User: The target is the Cds6 C-terminal domain-containing protein from Limnohabitans sp. 2KL-1.

Target sequence: MQPTETSGKPDPNIQPESAPAPAIAALKTELGQTSPVVQGSLPSTGDTTAALKTALDQWSTAWRAQDVPTYLGMYAADFLTPQRMSHRDWAQMRSARILGKQKIQHAIRDVQIDQQGLSATVKFTQIYADERTEITDRKTMQWVFREGRWLIKREATD

Starting minibinder: QKFNPNDFFQMVRDVESGKMGLKELTKTYKKLHKLAEKEIKELIKKKKAKEQGLSDEPVPSNETLKEMMDFLDYMPKVFMKLVKAAQ

A model of the two together, with the target as the first chain:
Amino acid sequence: MQPTETSGKPDPNIQPESAPAPAIAALKTELGQTSPVVQGSLPSTGDTTAALKTALDQWSTAWRAQDVPTYLGMYAADFLTPQRMSHRDWAQMRSARILGKQKIQHAIRDVQIDQQGLSATVKFTQIYADERTEITDRKTMQWVFREGRWLIKREATD
Amino acid sequence: QKFNPNDFFQMVRDVESGKMGLKELTKTYKKLHKLAEKEIKELIKKKKAKEQGLSDEPVPSNETLKEMMDFLDYMPKVFMKLVKAAQ
Repeated sequence: MQPTETSGKPDPNIQPESAPAPAIAALKTELGQTSPVVQGSLPSTGDTTAALKTALDQWSTAWRAQDVPTYLGMYAADFLTPQRMSHRDWAQMRSARILGKQKIQHAIRDVQIDQQGLSATVKFTQIYADERTEITDRKTMQWVFREGRWLIKREATD
Repeated sequence: QKFNPNDFFQMVRDVESGKMGLKELTKTYKKLHKLAEKEIKELIKKKKAKEQGLSDEPVPSNETLKEMMDFLDYMPKVFMKLVKAAQ
């Protein structure tokens, strides 16, 4: 459940070398498209739009796997918390919610990405289920590219 | 007036630091839990009214309401731990 190599939260070096790779294929077939026009201004070793799609899948996969260190590590240190909660309190609340479930199902549909340089707006339909509830929402995220990776700066659900 | 999870976590820190004893913990917890319960009940009513076409008031997303309900279930578990540790 909690691999020891993912110690230290929220450590940005948490890499998902663990097993949830199968979900990537499903995500790729359902992604909407947005063409980034500022491709040459990004310092990464590749298509940063592809990196963003991978990060979104990693976020979803970590939630389903109840891998709290990986999940929380996707959030920027200055993530805009609800009700201006401290990042520590927000992380503790989110961790308790995730770890308190027997199982979590999470799927993303109808992804729209609008990337402008080192920031992106990502919109998608989120289908969430646990042992008590199944819900569907439209979610909007603001992602920022920092220190070689995409991180979540804001999230809101309609 | 409105429930804020920060108030709950501040209570936890105050107990853990020794600023708050068992009597004050119990009183503060009951206040916070009642506030959270009341807010959730009101939001559920608003959501049902909107679903039935009886109101146009904005309501929180299903995910937001779920988060609040999950936190309400979490709060008594933490409270019990704090009471046990304060003995």

All structures and shifts in binding here are predicted, not measured.

Is F3H with N6R a gain-of-affinity change?

Expert: No, predicted affinity falls sharply. The binder's Phe3, in the opening loop, grazes the target's Gln83, and Asn6, in helix 1, rests on the target's Met85. The variant has no reliable pose. A long, charged arginine may suit that methionine poorly, but either change could be responsible.

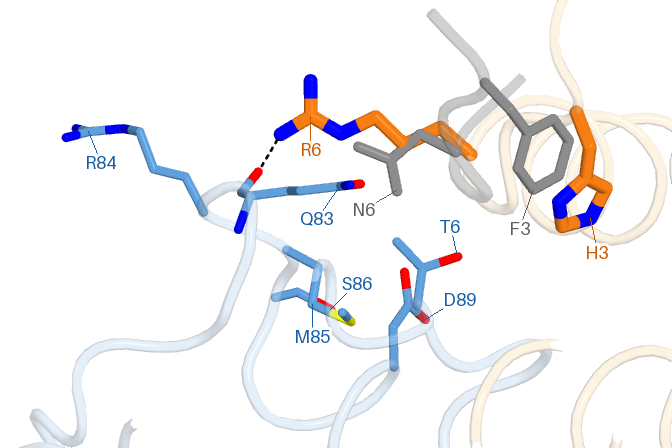
F3H and N6R near the target's Gln83 and Met85, with old side chains gray, new ones orange and target residues blue. The close-ups each come from a single predicted structure, whose polar contacts are dashed; the discussion ignores those that don't recur across predictions.

User: How should S61L with E63A rank against the baseline, the best design so far?

Expert: Far below it in predicted binding. The binder's loop residue Ser61 lies against the target's Thr157. Glu63, in helix 3, forms salt bridges with the target's Arg97 and Lys139 and hydrogen bonds with Gln126 and Thr157. Alanine's side chain can do neither, which may explain why no convincing pose emerges, though Leu61 could contribute.

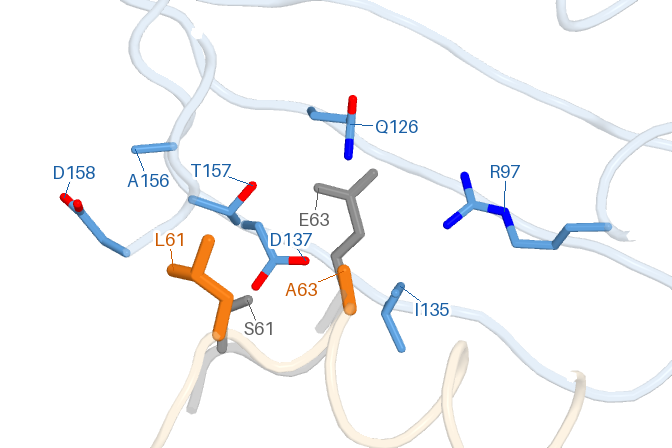
S61L and E63A overlaid on the baseline pose, near the target's Gln126 and Thr157.

User: Describe how the variant with S61W and D73Y binds.

Expert: Much more weakly than the baseline, by prediction, with no dependable placement. Tryptophan may crowd the target's Thr157, and tyrosine lacks the charge that pairs the binder's Asp73, in helix 3, with the target's Arg132.

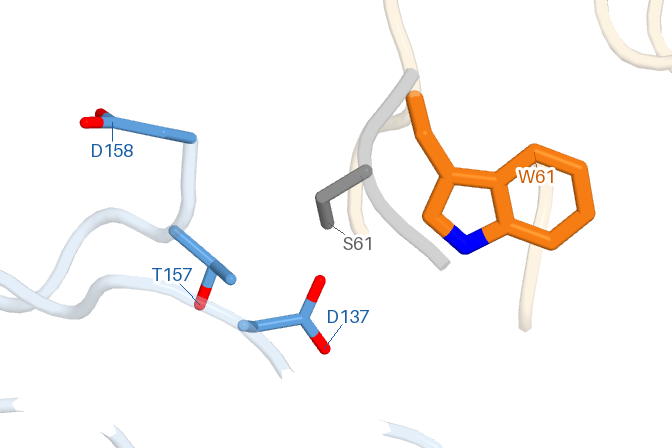
S61W overlaid on the baseline pose, near the target's Asp137, Thr157 and Asp158.

User: Would you expect F9S, E63D and D70K to loosen the binder's hold?

Expert: Yes, the modelled hold loosens greatly, and the pose becomes uncertain. Serine removes the helix 1 ring that lies across the target's Met85, Asp89, Gln92 and Met93. Aspartate shortens the acid at binder position 63, and Lys70, in helix 3, reverses a charge that paired with the target's Lys101. Any of these could be costly.

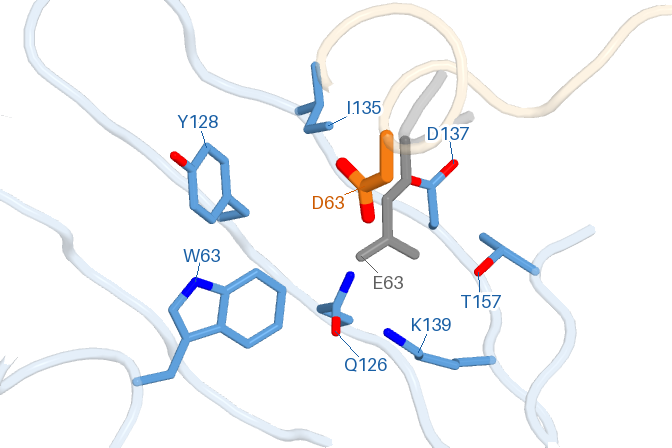
E63D overlaid on the baseline pose, near the target's Gln126, Lys139 and Thr157.

User: True or false: F9Q, R13Y and E63W together would outperform the baseline.

Expert: False, they are predicted to underperform badly. The binder gives up the Phe9 ring, Glu63's charge and the helix 1 salt bridge from Arg13 to the target's Asp89. With no trustworthy pose, their separate effects are unknown.

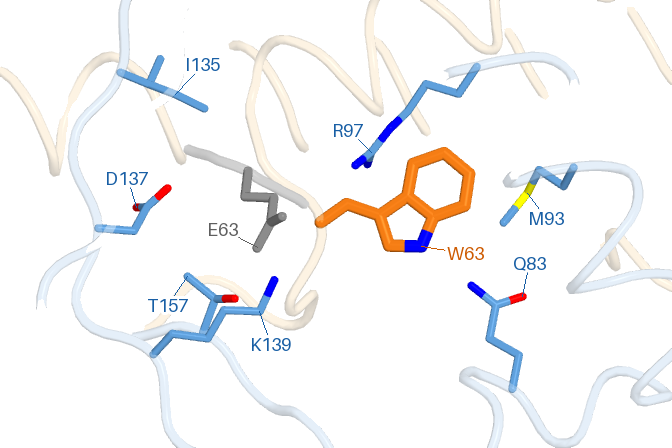
E63W overlaid on the baseline pose, near the target's Arg97, Asp137 and Lys139.

User: Is V15F with E37K expected to keep, gain or lose binding?

Expert: It is likely to gain binding, and becomes the baseline. Neither position, in helices 1 and 2 respectively, touches the target steadily before or after. Meanwhile, the binder's Phe9 leaves the target's Met85, and Glu63 loses its salt bridge to the target's Arg97. The contacts do not explain the gain.

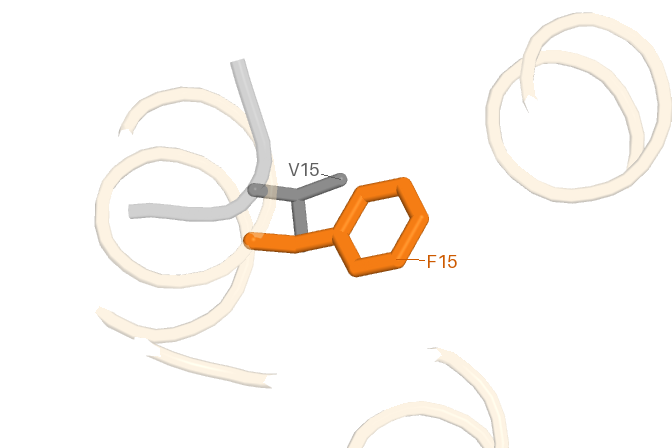
V15F, with no target residue close enough to draw.

User: Does F9Y with E63S raise affinity?

Expert: No, computed affinity drops steeply, and no clear pose remains. Tyrosine preserves the ring at binder position 9, while serine is uncharged and probably too short to reach Glu63's partners on the target, Gln126, Lys139 and Thr157. That makes serine the likelier cause, though this trial cannot separate them.

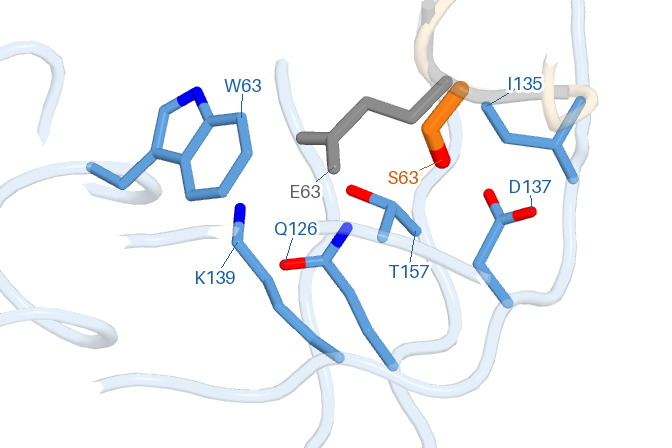
E63S overlaid on the baseline pose, near the target's Gln126, Lys139 and Thr157.

User: Where should the variant with Q52L, K66A and V78Q rank?

Expert: Above the baseline in predicted binding, so all three carry forward. Binder positions 52 and 78 make no lasting target contact. Lys66, in helix 3, pairs with the target's Asp130 and hydrogen-bonds to Thr133, but also sits near the positive Lys101. Alanine only brushes that area.

The pose shifts: the binder's Arg13 now leans on the target's Arg88, while Asn6 and the Glu63 backbone lose hydrogen bonds to the target's Gln83 and Asp137, respectively. Relief of repulsion may help, but no change can take sole credit.

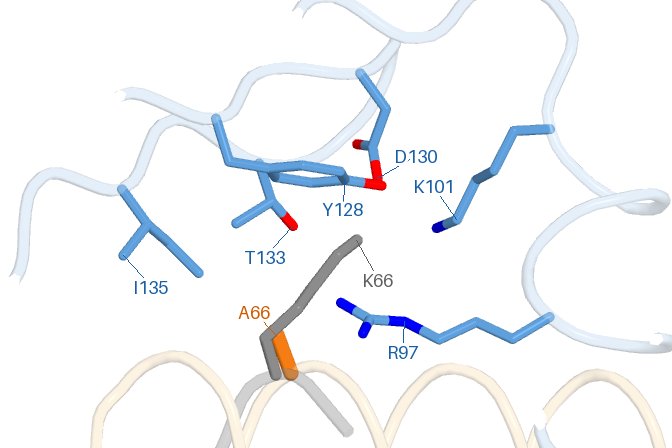
K66A near the target's Lys101, Asp130, Thr133 and Ile135.

User: How does the F71V variant bind compared with the baseline?

Expert: Far more weakly, according to the prediction. Binder position 71, in helix 3, touches the target's Met93 with either side chain. The binder's Glu63 regains its backbone hydrogen bond, but Asp70 loses a salt bridge to the target's Arg132. Valine probably covers the methionine less fully than an aromatic ring, and it is also less suited to a helix.

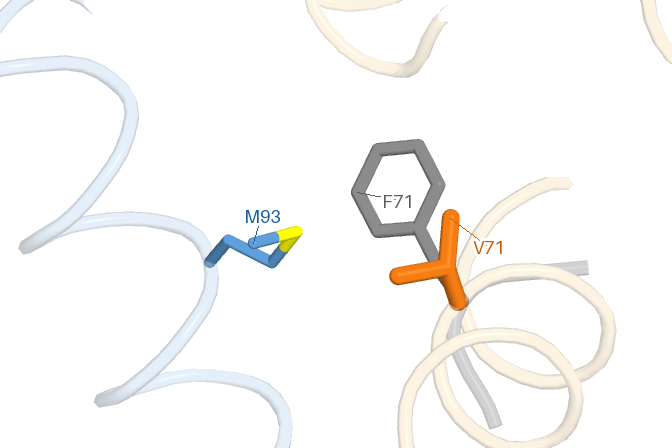
F71V beside the target's Met93.

User: Would F9Y alone loosen the hold?

Expert: No, it tightens the predicted hold and joins the baseline. Tyr9 keeps the ring's packing against the target's Asp89, Gln92 and Met93, and adds a hydrogen bond to the Met93 backbone, which plausibly anchors helix 1. Nearby, the binder's Asn4 settles against the target's Gln83, and Asn6 hydrogen-bonds to the target's Ser86 backbone. This also points to E63S as the problem in the earlier pairing, although the baseline was different then.

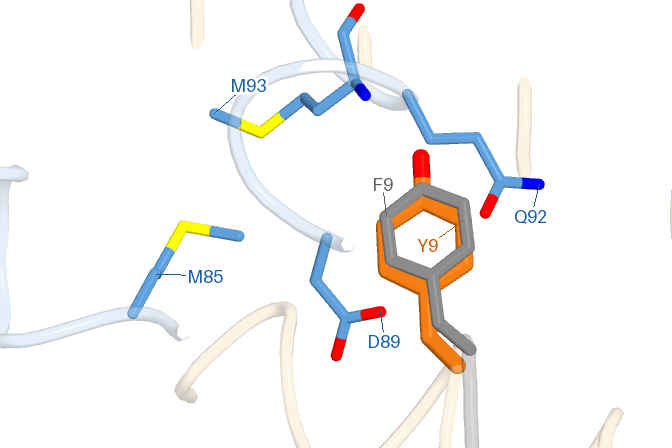
F9Y near the target's Met85, Asp89, Gln92 and Met93.

User: True or false: N6D, S61A and D73E together would beat the baseline.

Expert: False, they are expected to bind less well. The binder's Ala61 still meets the target's Thr157, and Glu73 still pairs with the target's Arg132. Asp6 keeps asparagine's contacts but brings a negative charge close to the target's Asp89. That repulsion is a plausible cause, though not an isolated one.

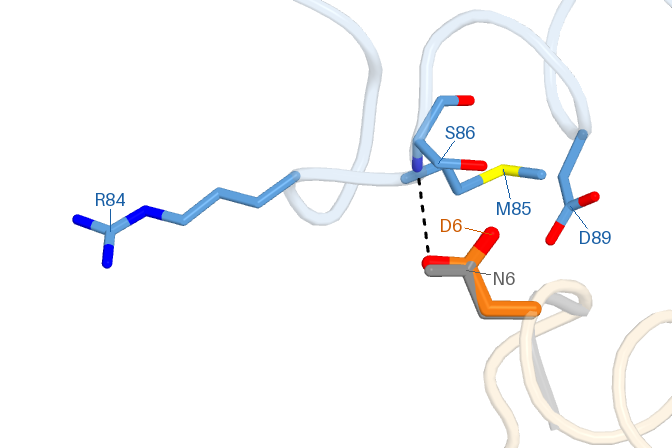
N6D near the target's Met85, Ser86 and Asp89.

User: Should E67L keep, gain or lose binding?

Expert: It is predicted to lose a great deal. The binder's Glu67, in helix 3, forms a salt bridge with the target's Arg94 and lies along Arg97. Leucine offers bulk but no charge for these arginines, and the variant finds no credible pose.

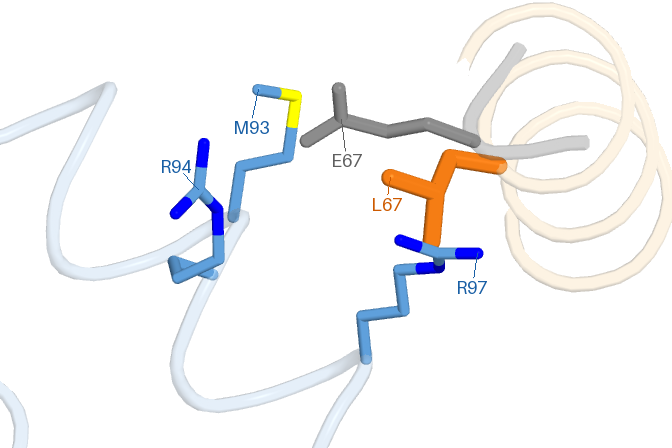
E67L overlaid on the baseline pose, near the target's Met93, Arg94 and Arg97.

User: Is A66L with M69P a gain-of-affinity change?

Expert: No, it greatly reduces modelled affinity and leaves the pose unresolved. The binder's Ala66 lightly touches the target's Arg97, Thr133 and Ile135, and Met69 skims the target's Arg132. With so little contact to lose, the likelier cause is proline disrupting helix 3, though leucine may also fit poorly.

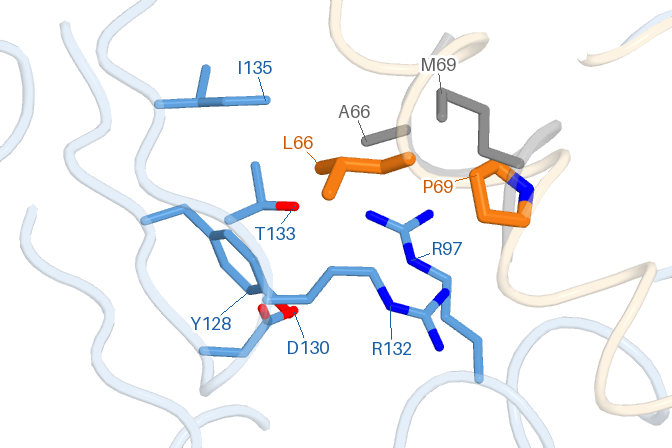
A66L and M69P near the target's Arg97, Arg132, Thr133 and Ile135.

User: How should P5T with A66T be ranked?

Expert: Below the baseline in computed binding. The binder's Pro5, in helix 1, packs against the target's Met85 and Met93, whereas threonine reaches only Met85. Thr66 rests on the target's Thr133. The pose moves, and the binder's Asn4 and Asn6 lose their hydrogen bonds to the target's Gln83 and Ser86, respectively, although Asn6 picks up Gln83. Either threonine could be the cause.

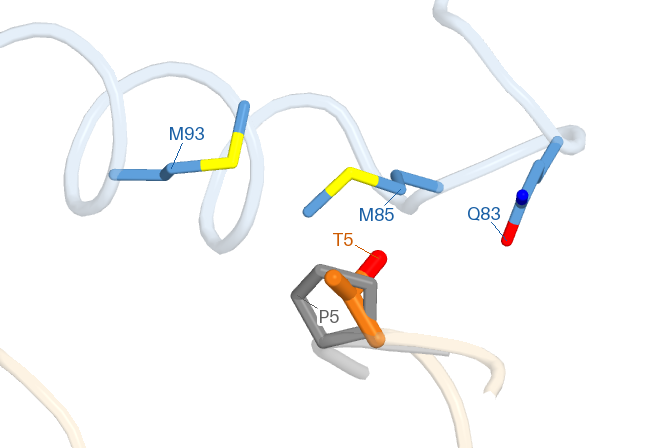
P5T near the target's Gln83, Met85 and Met93.

User: Describe how the E67A variant binds.

Expert: It is predicted to bind much more weakly, with no settled pose. Small alanine fares as poorly as leucine at binder position 67, which suggests that the missing charge beside the target's Arg94 matters more than size.

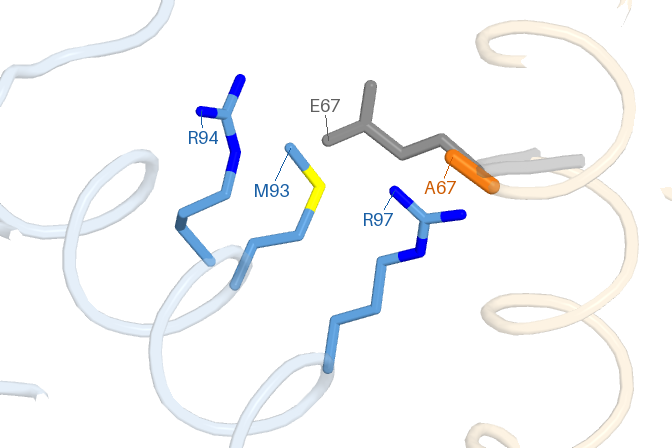
E67A overlaid on the baseline pose, near the target's Arg94 and Arg97.

User: Would you expect E63L to loosen the hold?

Expert: Yes, severely in the prediction, and no reliable pose survives. This trial isolates binder position 63. Leucine removes a like charge near the target's Asp137, but cannot pair with Lys139 or hydrogen-bond to Gln126 and Thr157. Those polar links appear to matter far more.

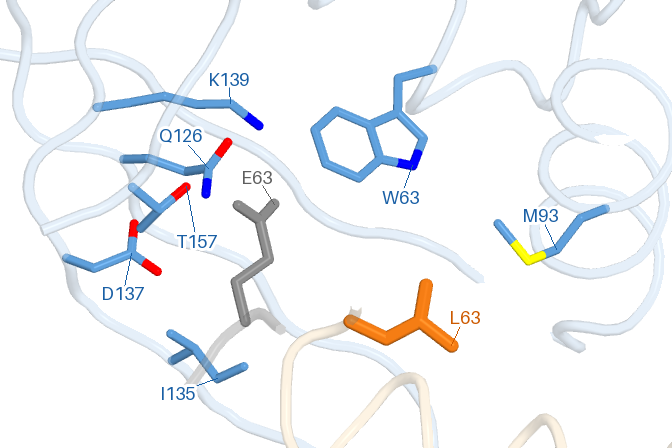
E63L overlaid on the baseline pose, near the target's Gln126, Asp137, Lys139 and Thr157.

User: True or false: P5S would outperform the baseline.

Expert: False, its predicted binding is weaker. Serine only grazes the target's Gln83 and Met85 and misses Met93. The pose shifts, and the binder's Asn4 and Asn6 rearrange as they did with Thr5. Proline's rigid, nonpolar ring probably both suits the methionines and steadies the start of helix 1.

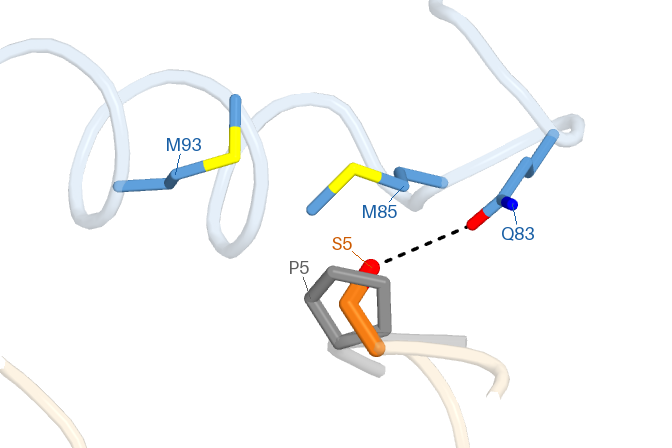
P5S near the target's Gln83, Met85 and Met93.

User: Is E67R with Y74F expected to keep, gain or lose binding?

Expert: It is likely to lose heavily, and its placement is uncertain. The binder's Arg67 would face the target's Arg94 and Arg97 with a like charge. Phe74 keeps the helix 3 ring that rests on the target's Ala96, dropping only the hydroxyl. The other results at position 67 make arginine the stronger suspect.

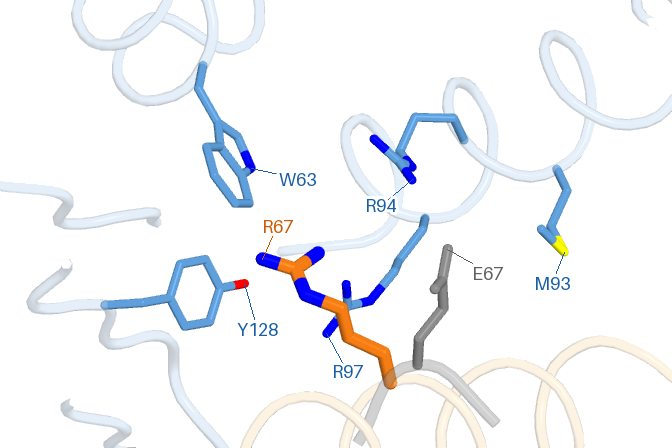
E67R overlaid on the baseline pose, near the target's Arg94 and Arg97.

User: Which design is best overall, and what does this target want?

Expert: The best carries F9Y, V15F, E37K, Q52L, K66A and V78Q. It is predicted to bind far better than the start, with a confidently modelled interface.

Final sequence: QKFNPNDFYQMVRDFESGKMGLKELTKTYKKLHKLAKKEIKELIKKKKAKELGLSDEPVPSNETLAEMMDFLDYMPKQFMKLVKAAQ

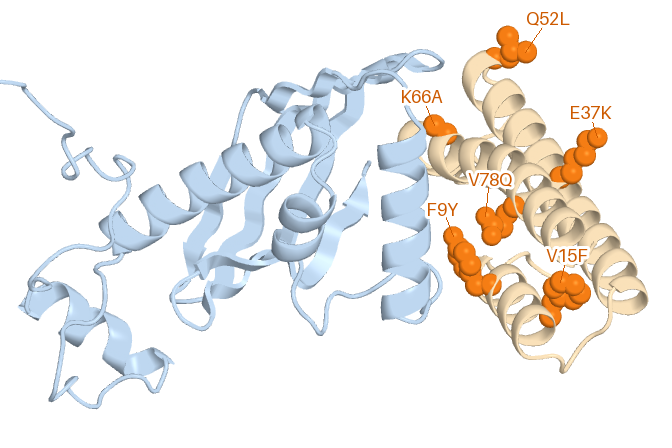
The whole final complex, with the target pale blue, the binder pale orange and side chains that differ from the start as orange spheres.

The predictions favor rings around the target's Met85 and Met93: the binder's Pro5 against both, Phe71 against Met93, and Tyr9 adding a backbone hydrogen bond to its packing. Beside them, the binder's neutral Asn6 and positive Arg13 suit the target's Asp89.

Along helix 3, they favor acids facing the target's basic residues. The clearest cases are the binder's Glu63, at the target's Lys139, Gln126 and Thr157, and Glu67, at Arg94. With less direct evidence, they support keeping the binder's Asp70 near the target's Arg97, Lys101 and Arg132, Asp73 at Arg132, and small residues at binder positions 61 and 66.

They disfavor neutralizing or reversing those acids, replacing the rings at 5 and 71 with small side chains and, more tentatively, placing an acid at binder position 6 or a proline within helix 3.